# A nanobody against an MmcQ/YjbR family DNA-binding protein

The target was an MmcQ/YjbR family DNA-binding protein from Anaerolineae.

Target sequence: MFAGGVMIFDDVRQIAMSFPAVEEHVVFGGPTFKVGKRFLASIAKIAPDTLVLKVPDQLEREYFLATKPDIYYMQPHYASFDCLLIRMTPAEAQEVRDLFEQAWRHYAPRRVVAAYDAANPAQKLS

Starting nanobody, numbered sequentially along the chain: QVQLQESGGGLVQAGDSLRLSCAASGRTGNIFAMGWFRQAPGKEREFVAGILWSDGSTHYADFVKGRFTISRDNVKNTVYLQMNSLKPEDTAVYYCAATEEAIPLRRESDVDYWGQGTQVTVSS

Modelled complex:
């Protein structure tokens, strides 16, 4: 649910669950999204307005950290985990969705991604 | 493609403390959790402690009862097991474990990578 255009956890859940084979689990009291067995995202335990999202491409992580530090940041605890910390309040939903899709495409089984692309052939028809 | 190397085992007396270390190397960016299992002579390997990379949450077997603490060095991809108030029943080979699966480590089937183990012996 969008609260006056501010991104909240329910918006993140809607984004995550829009991708095939994504599941929400509770891990030590916190919501965690995964595809198959792979971690995609969770809420940061010590910062409940902050999303932990896998961003496997190092150059992409560096880009967002350098250009949008009010939204995207890193802490030493997470530095070896190939992720970004995302402040949900200032975040733009479409940008977060794009990052979620990139993570899902990277971690999901190839046949899950292929089935998704086959079921959504609009780009091939254009 | 992840290698785990334990160190810090040894012979100590009951009541002593010991710190085990486990360094992860290789392609470690997808490690979701690391932890420790142990195997006493003639027994099944059992979970001791785990820590999540995603948020730093820790989890312990009931027998630990606050005597052991798992921690990590965020820069070195290293986990530690601080073992205090050691008892003879803590004598075992201690194994470092890691998983890329988005689950807490609790069972051997959760583990993707094992270390070779380090012996801890606690005498009376």
């Amino acid at each position: 649910m969008f609260a006056g255009g501010v991104m909240i956890f329910d918006d993140v859940r809607q984004i995550a669950m829009s991708f095939p084979a994504v599941e929400e689990h509770v891990v030590f009291g916190g919501p965690t999204f995964k595809v198959g067995k792979r971690f995609l995202a969770s809420i940061a335990k010590i910062a409940p307005d902050t999303l932990v999202l896998k961003v496997p491409d190092q150059l992409e992580r560096e880009y967002f950290l350098a250009t949008k530090p009010d939204i995207y940041y890193m802490q030493p605890h997470y530095a070896s985990f190939d992720c970004l910390l995302i402040r949900m309040t200032p975040a733009e939903a479409q940008e977060v969705r794009d990052l979620f899709e990139q993570a899902w495409r990277h971690y999901a089984p190839r046949r899950v991604v292929a089935a998704y692309d086959a079921a959504n052939p609009a780009q091939k028809l254009s | 493609q992840v290698q785990l190397q334990e160190s810090g085992g040894g012979l100590v007396q009951a009541g002593d403390s010991l710190r085990l270390s486990c360094a992860a190397s290789g392609r470690t960016g997808n490690i979701f959790a690391m932890g420790w299992f142990r195997q006493a002579p003639g027994k099944e390997r059992e979970f001791v402690a785990g820590i999540l990379w995603s948020d730093g949450s820790t989890h312990y077997a009931d027998f630990v009862k606050g005597r052991f603490t798992i921690s990590r060095d965020n820069v070195k991809n290293t986990v530690y097991l601080q073992m205090n108030s050691l008892k003879p029943e803590d004598t075992a080979v201690y194994y470092c474990a890691a998983t890329e699966e988005a689950i807490p480590l609790r069972r051997e089937s959760d583990v993707d990578y094992w270390g070779q183990g380090t012996q801890v012996t606690v005498s009376s």

All structures and binding effects here are model predictions, and experiments might show something different.

## CDR1 and CDR3

With G29A/E101R, predicted binding dropped sharply. In the starting design, Gly29 of CDR1 hydrogen-bonded through its backbone to the target's Lys54, and Glu101 of CDR3 formed a salt bridge with the target's Lys37. The variant could not be placed reliably. Arginine would put a positive charge beside that lysine, and alanine might crowd the CDR1 contact, so either could have been responsible.

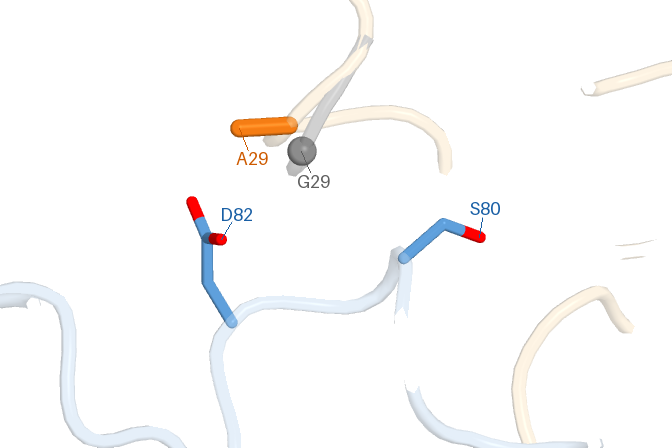
G29A laid onto the earlier design's pose near target Ser80 and Asp82, with the old side chain gray, the new one orange and target residues blue. In every panel, a dashed line is a polar contact in that particular model; only those that persist from model to model count as bonds in the text.

Applied to the starting design, I31V favored binding in the model and became the template, the design on which further replacements were made. Both side chains only grazed the target's Phe81. Nearby, the binder's Gly29 gained a backbone-to-backbone hydrogen bond with the target's Asp82, while framework Asn74 lost its packing on the target's Pro76. Perhaps the smaller residue let CDR1 settle differently, since its own contact explained little.

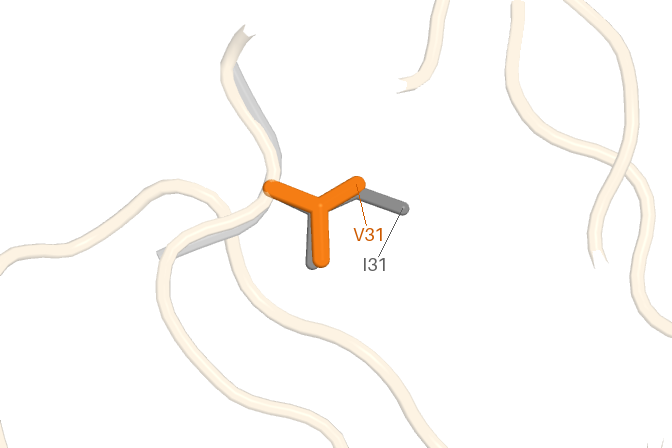
I31V, with no target residue close enough to be drawn.

A102G/P104F rendered the binder far less sticky in the prediction. Ala102 in CDR3 had made backbone hydrogen bonds to the target's Lys34 and Lys37 and rested against Lys34 and Phe39, while Pro104 lay against the target's Val27 and Phe28. No dependable pose emerged. Removing a methyl group and a proline ring together may have loosened the loop, and phenylalanine may have been too large.

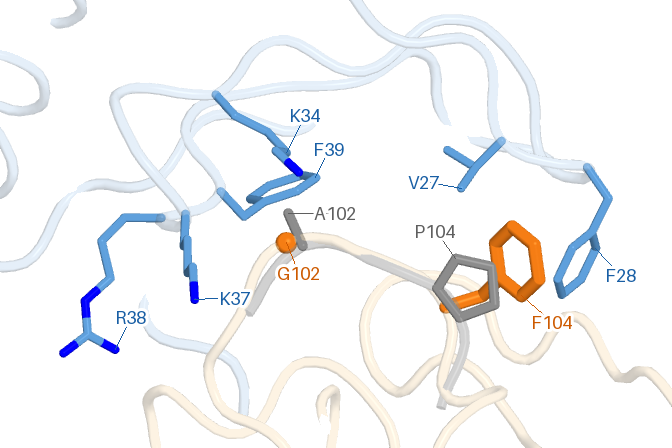
A102G/P104F with target Val27, Phe28, Lys34, Lys37, Arg38 and Phe39.

## CDR2 and the neighboring CDR1

The V31I/L52F variant was predicted to perform much worse than the template. Val31 had scarcely reached the target's Phe81, whereas Leu52 in CDR2 packed against the target's Phe28. The new complex was too uncertain to read. Since the starting design had docked with Ile31, I suspected crowding by the ring at position 52, although that replacement was not tested alone.

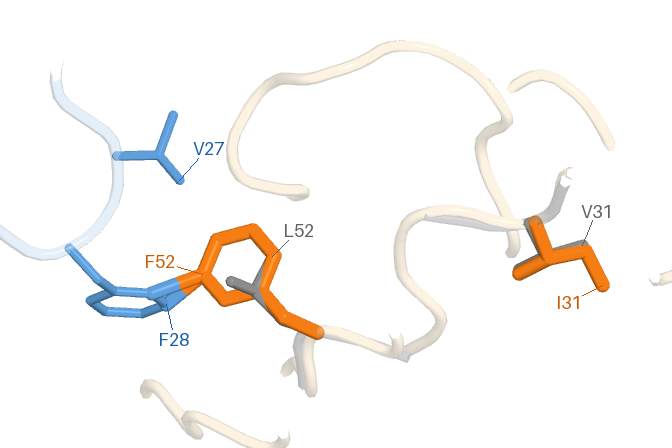
V31I/L52F with target Val27 and Phe28.

The D55L/S57L variant lost heavily to the template on computed affinity. In CDR2, Asp55 had packed on the target's Tyr78 and made a backbone hydrogen bond to His77, while Ser57 touched the target's Phe28 and hydrogen-bonded to Lys45. The model found no convincing arrangement for the leucines. Their side chains cannot hydrogen-bond, which probably made them poor neighbors for the lysine.

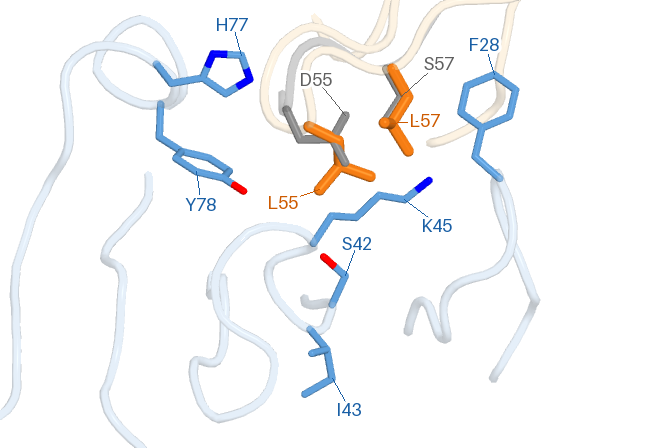
D55L/S57L laid onto the earlier design's pose, near target Phe28, Lys45, His77 and Tyr78.

## CDR1 and the patch around target Lys54

G29N left predicted affinity greatly diminished. The template's Gly29 had used its backbone to bond with both Lys54 and Asp82 of the target, and with asparagine there was no trustworthy pose. This replacement stood alone, so position 29 itself was sensitive. Glycine fits tight spaces and adopts backbone angles that most residues find costly, and either property could have mattered.

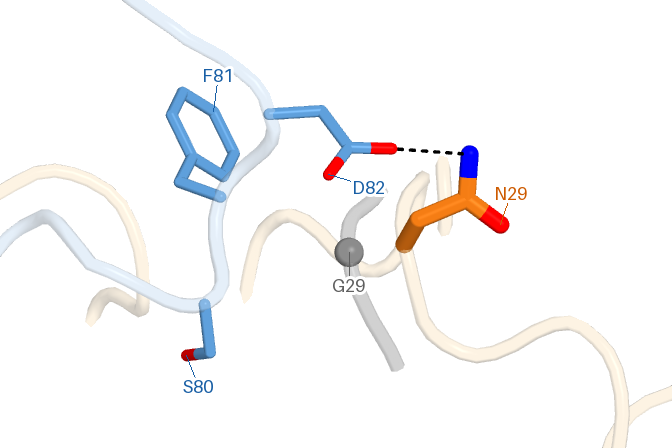
G29N beside target Ser80, Phe81 and Asp82.

Predicted binding rose with N30D/I103V, and both replacements entered the template. The binder's Asn30 had hydrogen-bonded to the target's Lys54 and Tyr107 and packed on the tyrosine. Asp30 kept the tyrosine contacts and formed salt bridges with the target's Arg38 and Lys54, although it also sat near the like-charged Asp82. In CDR3, isoleucine and valine at 103 both only brushed the target's Lys34. Charge pairing was the more apparent explanation, but the two effects were not separated.

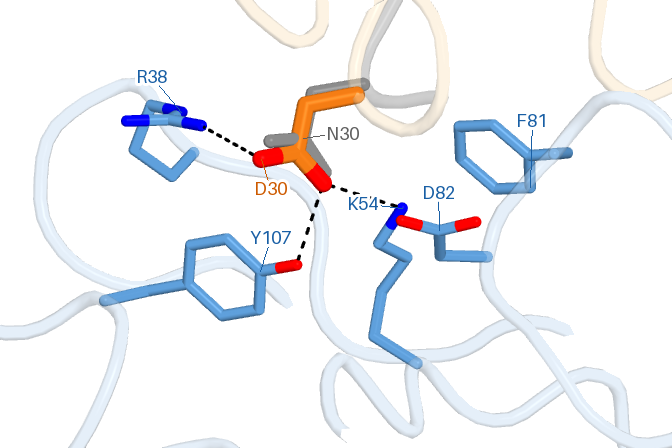
N30D among target Arg38, Lys54, Phe81, Asp82 and Tyr107.

Applied to this template, F32P/D55E strongly disfavored modelled binding. Phe32 in CDR1 had lain against the target's Phe39. In this template's model, Asp55 formed a salt bridge with the target's Lys45 alongside its backbone bond to His77. The variant had no reliable placement. Proline would remove the aromatic contact and constrain the loop, while glutamate would keep the charge but might carry it too far.

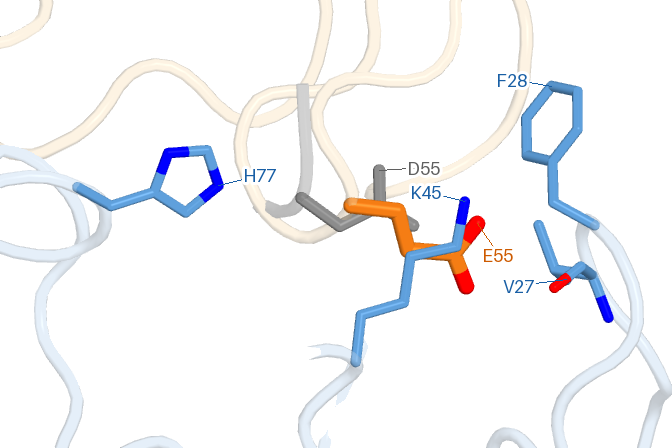
D55E laid onto the earlier design's pose, near target Val27, Phe28, Lys45 and His77.

G29D/F32D made the binder much less sticky by prediction. The replacements fell on the glycine that bonded to the target's Lys54 and Asp82 and the ring that met its Phe39, and the docking became uncertain. One carboxylate would approach Asp82 and the other would face a hydrophobic ring. Extra negative charge in CDR1 apparently needed a suitable partner.

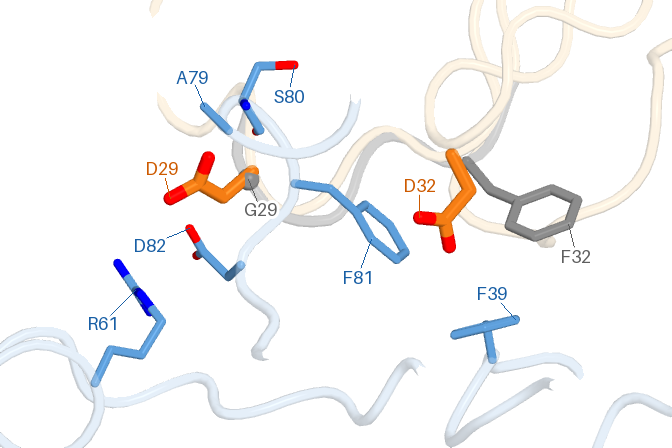
G29D/F32D laid onto the earlier design's pose, near target Phe39, Ser80, Phe81 and Asp82.

The G29S variant performed far below the template in the calculation. Ser29 still had a readable pose: it kept the backbone bond to the target's Lys54, and packed on and hydrogen-bonded to Asp82. However, the backbone-to-backbone bond with Asp82 was gone, and the binder's Asp30 no longer lay close to that acid. These contacts hardly explained so large a loss, though they suggested that even a small side chain shifted the loop.

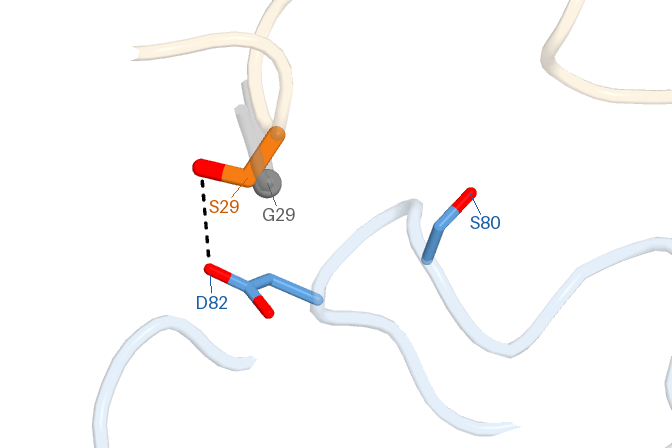
G29S beside target Ser80 and Asp82.

## CDR1, CDR2 and the target's aromatic residues

The D30E/S54F variant won on predicted affinity and became the template. Glu30 reproduced the aspartate's contacts with the target, including the salt bridges to Arg38 and Lys54. In CDR2, Ser54 had touched only the target's Phe81, whereas Phe54 packed against Phe39, Tyr78 and Phe81. Framework Asn74 also gained packing and a backbone hydrogen bond with the target's Ser80. A ring nestled among aromatic residues plausibly buried more nonpolar surface, but the longer acid may also have contributed.

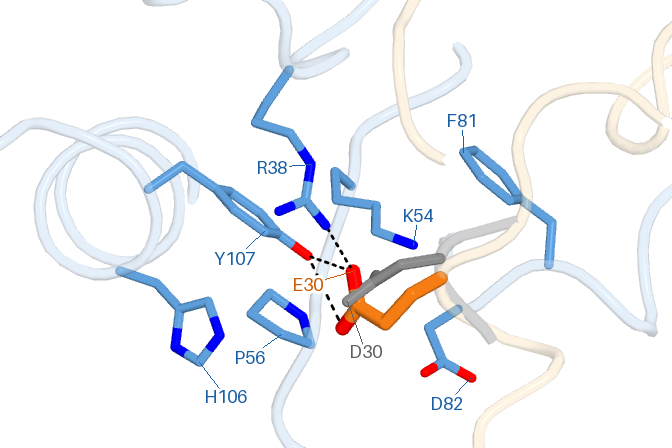
D30E with target Arg38, Lys54, Asp82, His106 and Tyr107.

F32E/D55N left computed affinity far below the template's. Phe32 had again packed on the target's Phe39, and Asp55 had contacted the target's His77 and Tyr78. No credible complex was obtained. Glutamate would be a poor partner for Phe39, and asparagine would remove a charge near the target's Lys45. Every design that altered binder position 32 or 55 had fared badly, though always with another replacement present.

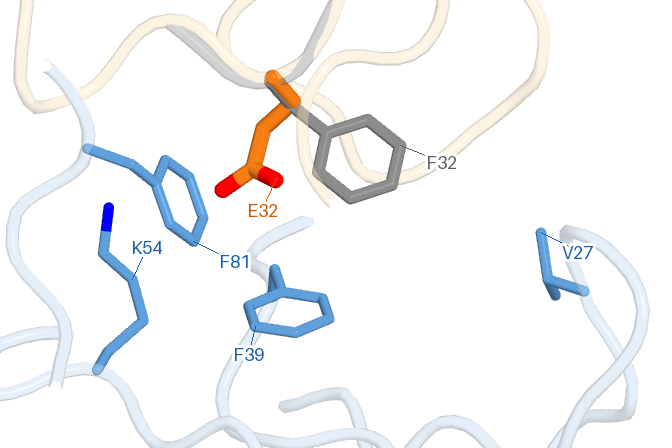
F32E near target Val27, Phe39, Lys54 and Phe81.

Given L52V, predicted binding dropped, though less steeply. Valine still packed on the target's Phe28, as leucine had, but the binder's Asn74 lost its contacts with the target's Ser80. The shorter side chain may have let the nanobody shift. Taken with the earlier phenylalanine design, this suggested that leucine was about the size this spot accommodated.

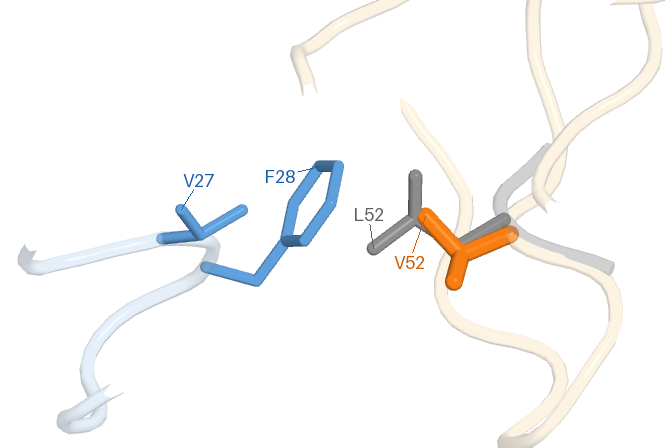
L52V beside target Val27 and Phe28.

## Binder positions 29 and 30

Applied to the template, G29V/E30M was predicted to disfavor binding severely. Gly29 had supplied backbone bonds to the target's Lys54 and Asp82, and Glu30 had paired with its Arg38 and Lys54. The variant's position could not be established. Methionine cannot form salt bridges, and branched valine probably fitted poorly where even serine had been costly.

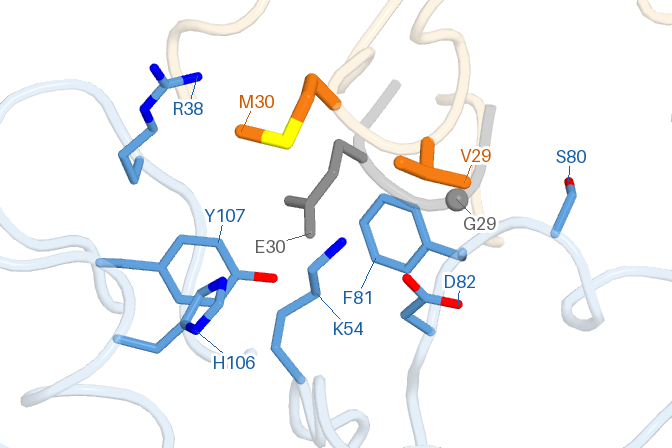
G29V/E30M near target Arg38, Lys54, Ser80, Asp82 and Tyr107.

G29V/E30R rendered the binder far less sticky in the model, again without a dependable pose. Arginine at 30 could in principle pair with the target's Asp82, but it would also face Arg38 and Lys54, the glutamate's former partners. Because this design and the previous one shared Val29, neither revealed the cost of changing position 30 alone.

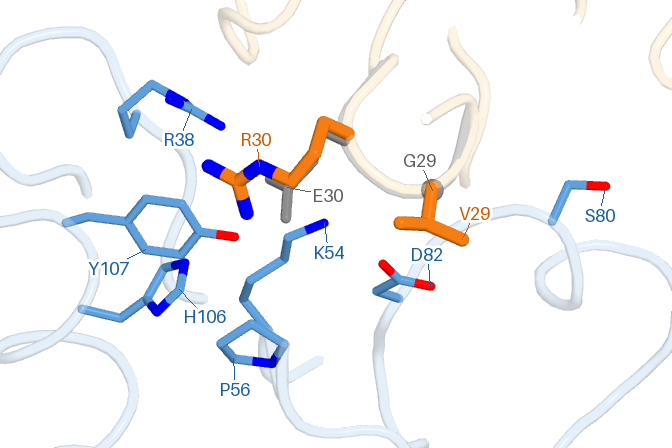
G29V/E30R laid onto the earlier design's pose, near target Arg38, Lys54, Asp82 and Tyr107.

## The complete interface

The best design carried N30E/I31V/S54F/I103V relative to the start. It was predicted to bind far better than the starting nanobody, with moderate confidence in the modelled interface.

Final sequence: QVQLQESGGGLVQAGDSLRLSCAASGRTGEVFAMGWFRQAPGKEREFVAGILWFDGSTHYADFVKGRFTISRDNVKNTVYLQMNSLKPEDTAVYYCAATEEAVPLRRESDVDYWGQGTQVTVSS

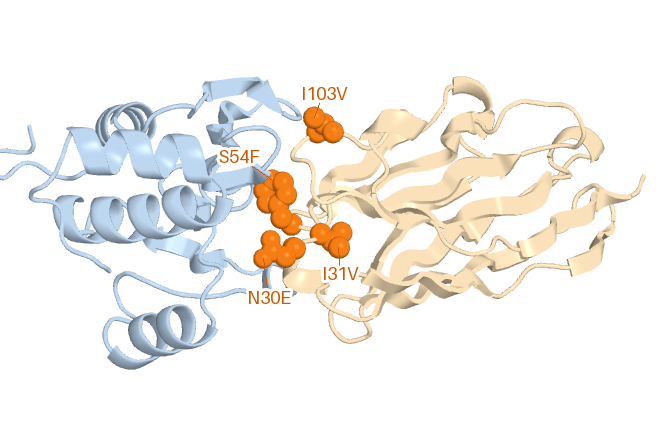
The whole final complex, with the target pale blue, the binder pale orange and side chains that differ from the start as orange spheres.

The predictions favored acidic binder residues opposite the target's basic ones: Glu30 against Arg38 and Lys54, Glu100 against Arg38, and Glu101 against Lys37. The target's aromatic surface suited nonpolar partners, with binder Phe32 on Phe39, Phe54 among Phe39, Tyr78 and Phe81, and Leu52 and Pro104 on Phe28. Binder Asp55 and Ser57 provided polar contacts to the target's His77 and Lys45, and Ala102 held its backbone against the target's Lys34 and Lys37. Valine served at the peripheral positions 31 and 103.

The clearest things to avoid, on these predictions, were a side chain at binder position 29 and a shorter one at 52. Paired replacements argued more tentatively against a ring at 52, losing the ring at 32, changing Asp55 or Ser57, disturbing Ala102 and Pro104, or putting positive charge at 30 or 101.